# Shaping a helical minibinder against a trypanosome calmodulin

The target is a putative calmodulin from Trypanosoma, assigned to a well-known family of calcium sensors. Its site is a largely helical surface, rich in hydrophobic side chains and bordered by polar and charged ones.

Target sequence: MAIPKEWTDTWNLFDERKTGTVSQTDAKHIIRSLGRRYTEAEFNELLQGVPDPVPYQSFVDLMQKPYTGPSEDDLRTALRAFDATDSGRLKLSELITLLTSLGEKMPEHEVKQLLAEVRTDEEGRVEIDDLVRFLCTPVPSMTPDIAELQKQLAETS

Starting binder, 67 residues: MSKLEKLIKALERYYSGFVTEDELEELVSEAGFDSETVEAVKSLFLIADYFDYKLAQSLIQKYKNSN

The binder engages mainly through helix 3, where L44, I47 and F51 meet a surface that includes target F82, L99, L102 and M106. Each candidate adds mutations to the best binder so far, called the reference. All structures and outcomes here come from computational predictions of the interface, rather than from measurement.

## 1. I47L, Q57R and Q61S

With I47L, Q57R and Q61S, the candidate is predicted to bind more weakly. In the reference, binder I47 nestles among target A78, L79, F82 and L99, while binder Q57 touches target V139 and binder Q61 grazes target M142. The candidate cannot be placed reliably, so the cause remains open.

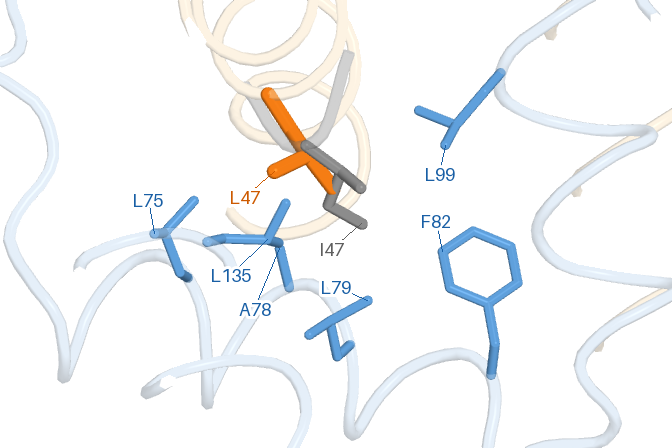
I47L near target L79, F82 and L99, with the old side chain gray, the new one orange and target residues blue. Here and below, any dashes link polar atoms that lie close in one sampled model; the discussion ignores those that don't recur across predictions.

## 2. Y63K

Y63K is predicted to improve binding. The tyrosine has no stable partner, whereas the lysine lies against target L13 and F14, probably using the hydrocarbon part of its side chain. Binder helix 1 also gains contacts through L4 and L7. The mutation is carried forward.

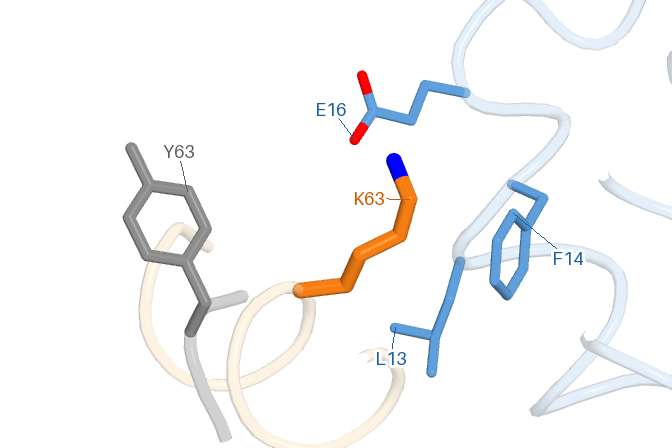
Y63K near target L13, F14 and E16, with the old binder superimposed on the new pose.

## 3. L44E and D52T

The predicted effect of L44E with D52T is strongly negative. Binder L44 rests against target F82, L98 and L102, while binder D52 only brushes the target. No dependable pose emerges. Burying a carboxylate among nonpolar groups is a likely cause, although neither mutation is isolated.

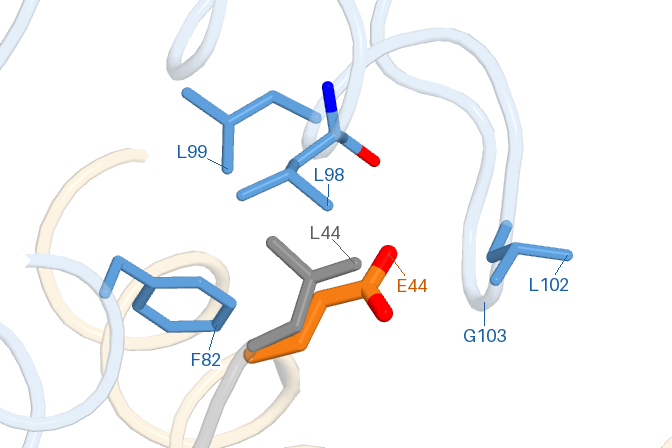
L44E beside target F82, L98 and L102.

## 4. F45W

F45W alone is predicted to impair binding severely. The phenylalanine contacts target L102, and with tryptophan the binder's placement becomes uncertain. The larger indole ring may not fit here.

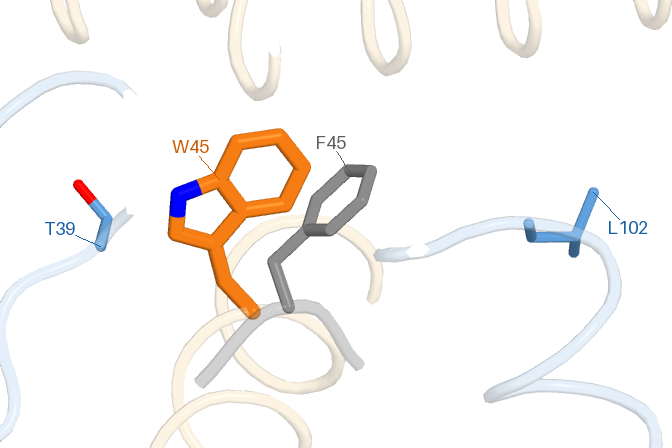
F45W with target T39 and L102.

## 5. Y50L and Y53D

Combining Y50L and Y53D gives much weaker predicted binding. Binder Y50 lies among target R37, P70, L75, L135 and C136 and hydrogen-bonds to the target backbone at P70 and S71. Binder Y53 meets target G35 and R37. Losing ring surface or adding charge could be responsible, but there is no reliable structure to judge from.

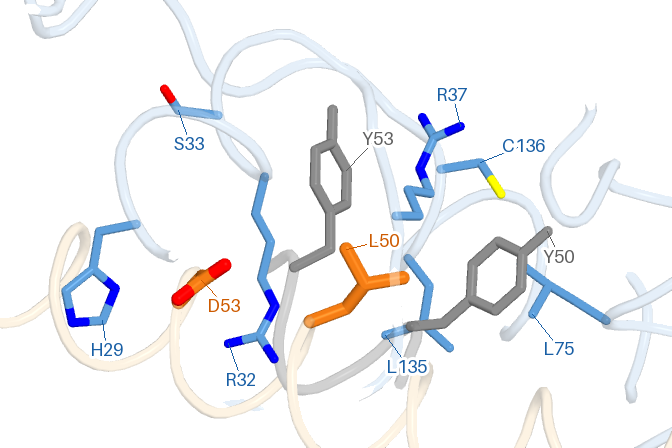
Y50L and Y53D near target R32, R37, L75 and C136.

## 6. Y50M and F51R

Y50M with F51R is predicted to bind far more weakly. Binder position 50 again loses its ring, and arginine replaces a phenylalanine surrounded by target L99, M106, V111, L115 and L135. That pocket seems ill suited to a charge, though the new binding mode is unresolved and either mutation may contribute.

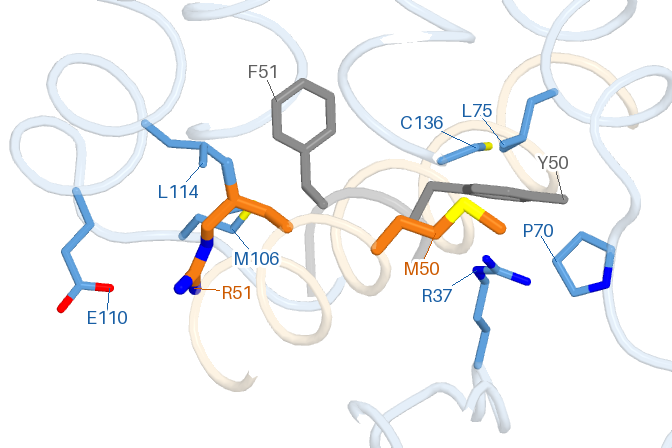
Y50M and F51R with target P70, L75, M106 and L114.

## 7. I47T, Y50F and A56S

Together, I47T, Y50F and A56S leave predicted binding essentially unchanged. Binder position 47 trades target A78, L79 and F82 for L75. Binder F50 keeps the ring contacts without the hydrogen bonds, and binder S56 reaches target H29 and R32 as well as S33. Gains and losses may cancel, and the reference stands.

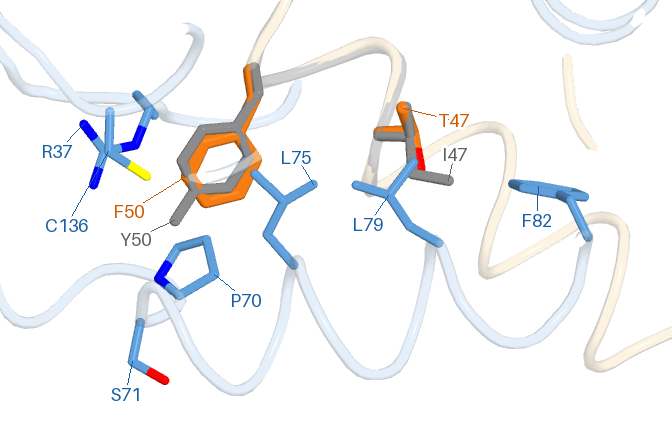
Y50F and I47T near target R37, P70, L75 and F82.

## 8. L46I, I47Y and F51I

L46I, I47Y and F51I have a large negative predicted effect. In the reference, binder L46 covers target P70, D74, L75 and A78, while binder I47 and F51 occupy the hydrophobic center. The candidate has no trustworthy pose. Since the replacements remain largely nonpolar, shape probably matters as well as hydrophobicity.

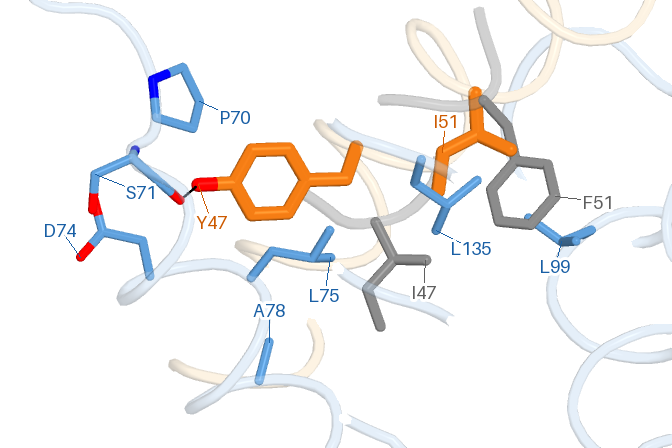
F51I and I47Y among target L75, A78, L99 and L135.

## 9. S43L, L44M and K64L

Predicted binding falls sharply with S43L, L44M and K64L. Binder S43 sits against target A78 and F82, binder L44 shares that phenylalanine, and binder K64 touches target L13. Leucine may crowd the space serine occupies, but the complex is too uncertain to confirm this.

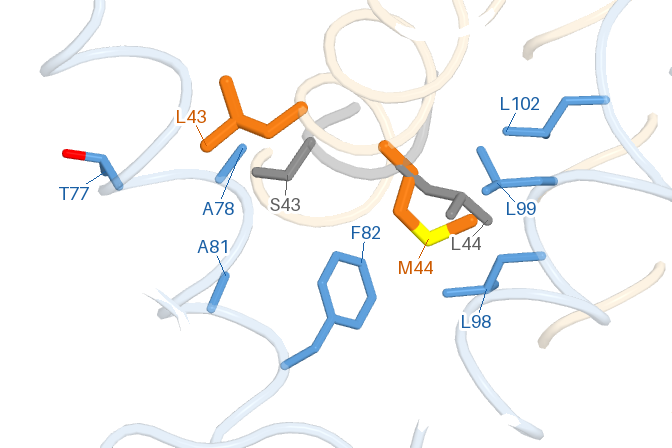
L44M and S43L beside target A78, F82, L98 and L102.

## 10. Y50F and A56D

With Y50F and A56D, the candidate is predicted to bind more tightly. Binder A56 touches only target S33, whereas aspartate adds a hydrogen bond to target H29 and a salt bridge to target R32. Binder F50 retains most ring contacts. Because Y50F also appears in neutral candidate 7, the aspartate is a plausible source of the gain, although I47T clouds that comparison. Both Y50F and A56D enter the reference.

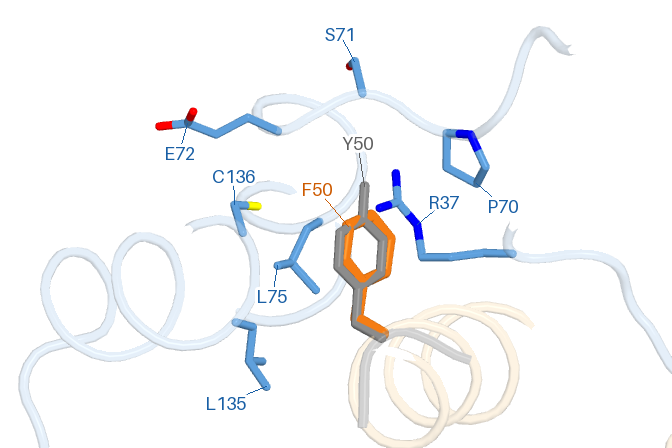
Y50F among target R37, P70, L75 and C136.

## 11. Y14W, Y15F and Q61F

Y14W, Y15F and Q61F are predicted to impair binding greatly. Binder W14 finds no lasting partner, and binder position 15 exchanges a backbone hydrogen bond with target A41 for contact with target T39. Binder position 61 shifts from target V139 to S141. Binder D56 also loses packing against target H29 and R32, suggesting a disturbance beyond the mutated sites.

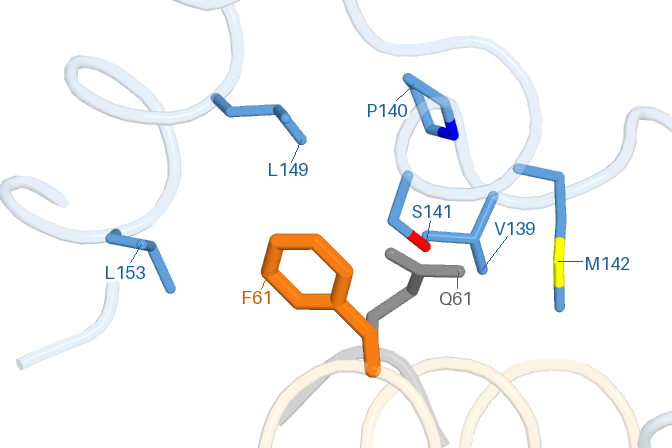
Q61F near target V139, S141 and M142.

## 12. D22E, Y53G and S58K

For D22E, Y53G and S58K, the predicted effect is positive. Unlike the serine, binder K58 reaches target L114 and forms a salt bridge with target E117, a pairing suited to lysine's nonpolar stem and charged tip. Glycine gives up most of the tyrosine's contact with target R32, S33, G35 and R37, so that ring appears dispensable here. Binder E22, in helix 2, makes no stable contact. All three are kept, with their separate contributions unknown.

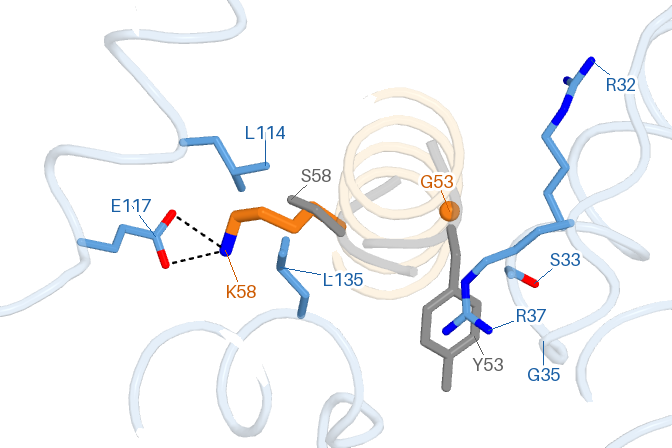
Y53G and S58K with target R32, S33, L114 and E117.

## 13. Y14W and Q57E

Pairing Y14W with Q57E weakens predicted binding. Binder W14 again lacks a partner. Binder E57 gains a salt bridge to target R37 and moves its hydrogen bond from the backbone of target S33 to that of V139, but binder D56 loses its bridge to target R32. One new ion pair may therefore come at the expense of another.

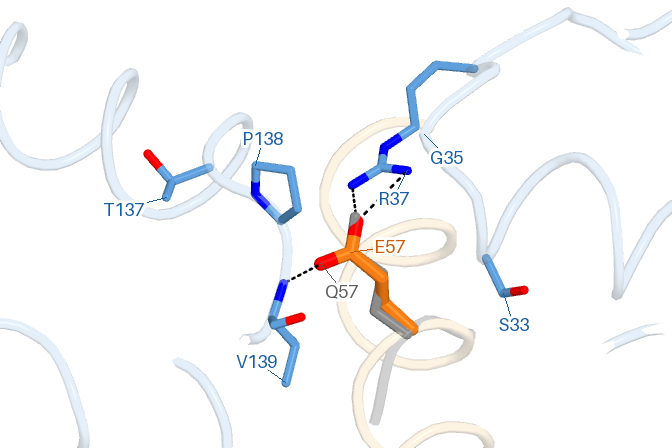
Q57E near target S33, R37, P138 and V139.

## 14. A10M, V19A and E39F

A10M, V19A and E39F are predicted to tighten binding. Binder M10 in helix 1 and A19 in a loop make no persistent target contact. Binder F39 newly meets target A81, plausibly extending the hydrophobic face of helix 3, though indirect effects of the other two cannot be excluded. This candidate becomes the reference.

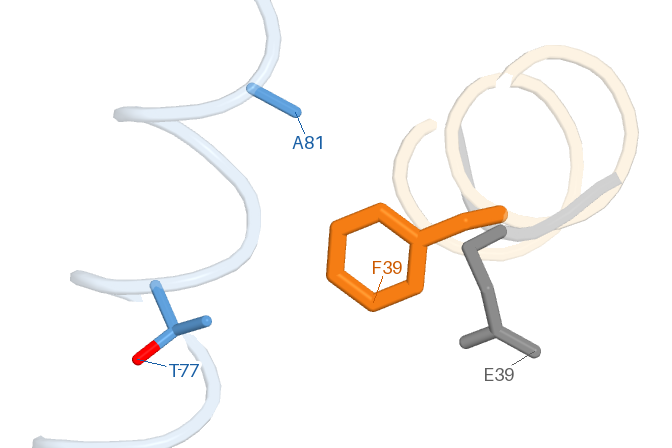
E39F beside target T77 and A81.

## 15. E21L, L44I and F45L

The predicted effect of E21L, L44I and F45L is negative. Binder position 21 stays out of the interface, and binder I44 keeps the leucine's partners while adding target L99. However, binder L45 loses target L102 and K105, and binder Y15 loses its backbone hydrogen bonds to target E40 and A41. These losses may outweigh the gains.

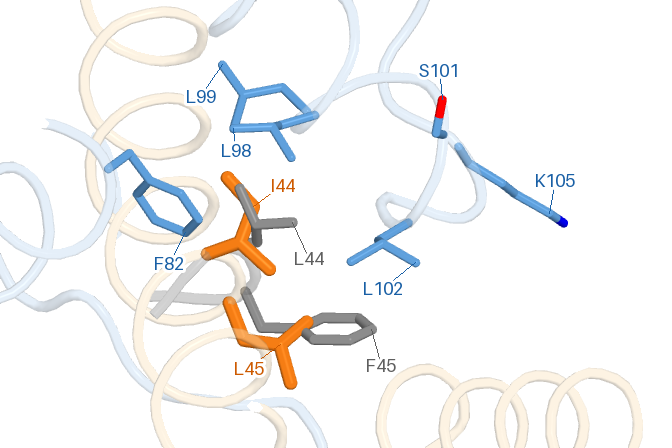
L44I and F45L near target F82, L99, L102 and K105.

## 16. F45I and L46Y

A candidate carrying F45I and L46Y is predicted to bind much more weakly. Binder I45 scarcely reaches target L102, binder Y46 loses target L75, and the backbone bonds of binder Y15 disappear again. Alongside candidates 4 and 15, this suggests that position 45 suits phenylalanine's size and flat shape.

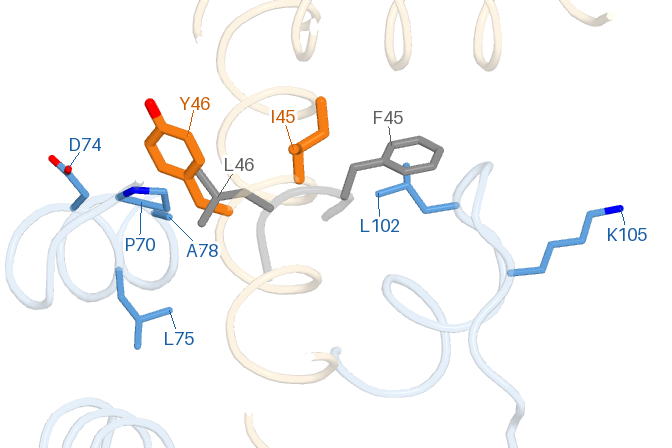
L46Y and F45I with target P70, D74, L75 and L102.

## 17. Y14W and I60V

Y14W and I60V together are predicted to impair binding. The shorter valine keeps target T10 and F14 but no longer reaches target S33. Binder W14 remains unengaged, while its neighbor Y15 gains target K105 and loses a backbone bond to target E40. Every candidate containing Y14W fares worse, but it is never tested alone.

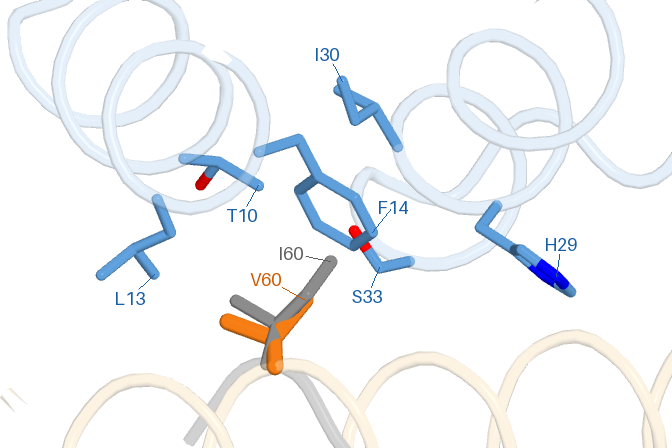
I60V near target T10, F14 and S33.

## 18. L46I and A48L

L46I with A48L has a strongly negative predicted effect. Binder position 46 exchanges target P70, D74 and L75 for A78. Binder L48 meets target L102 in place of K105, and that target lysine also loses its contact with binder F45 and its salt bridge with binder D49. Altered branching and added bulk may keep the helix from seating closely.

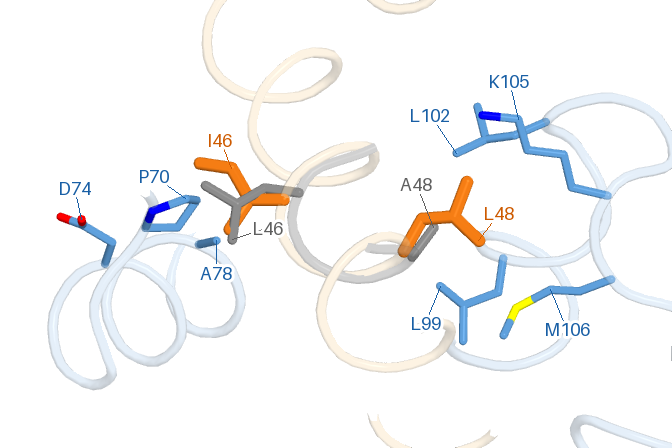
L46I and A48L among target P70, A78, L102 and K105.

## The resulting design

Candidate 14 is the best overall and is predicted to bind far more tightly than the starting binder. It carries A10M, V19A, D22E, E39F, Y50F, Y53G, A56D, S58K and Y63K.

Final sequence: MSKLEKLIKMLERYYSGFATEEELEELVSEAGFDSETVFAVKSLFLIADFFDGKLDQKLIQKKKNSN

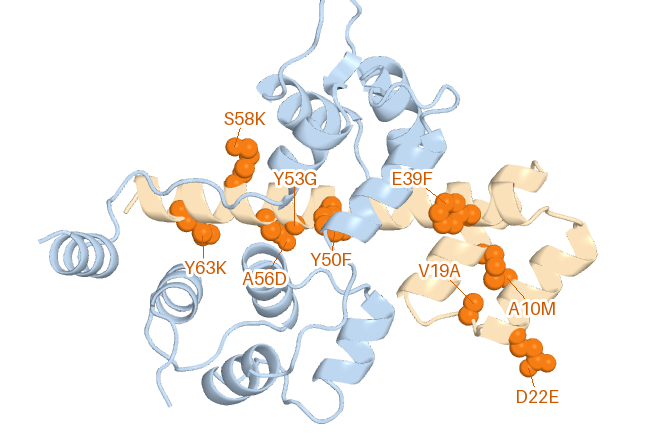
The final complex, with the target pale blue, the binder pale orange and side chains that differ from the start as orange spheres.

## What this target wants from a binder

The predictions favor a helix with a closely fitted hydrophobic face. On the binder, this means aliphatic L44, L46 and I47, phenylalanine at 45 and 51, an aromatic ring at 50, and small residues at 43 and 48. Phenylalanine at 39 may extend that face.

Around this core, the favored binder charges match their surroundings: aspartate at 56 beside target H29 and R32, and lysine at 58 beside target L114 and E117. Farther along, binder I60 and K63 cover the region around target F14, while binder Y15 in helix 1 supplies backbone hydrogen bonds.

The predictions disfavor charge at binder positions 44 and 51, extra bulk at 43, 45 and 48, reshaped side chains at 45 to 47, and changes that disturb the contacts of Y15 or D56. Only Y63K and F45W are tested singly, so the remaining preferences are inferences from combined mutations.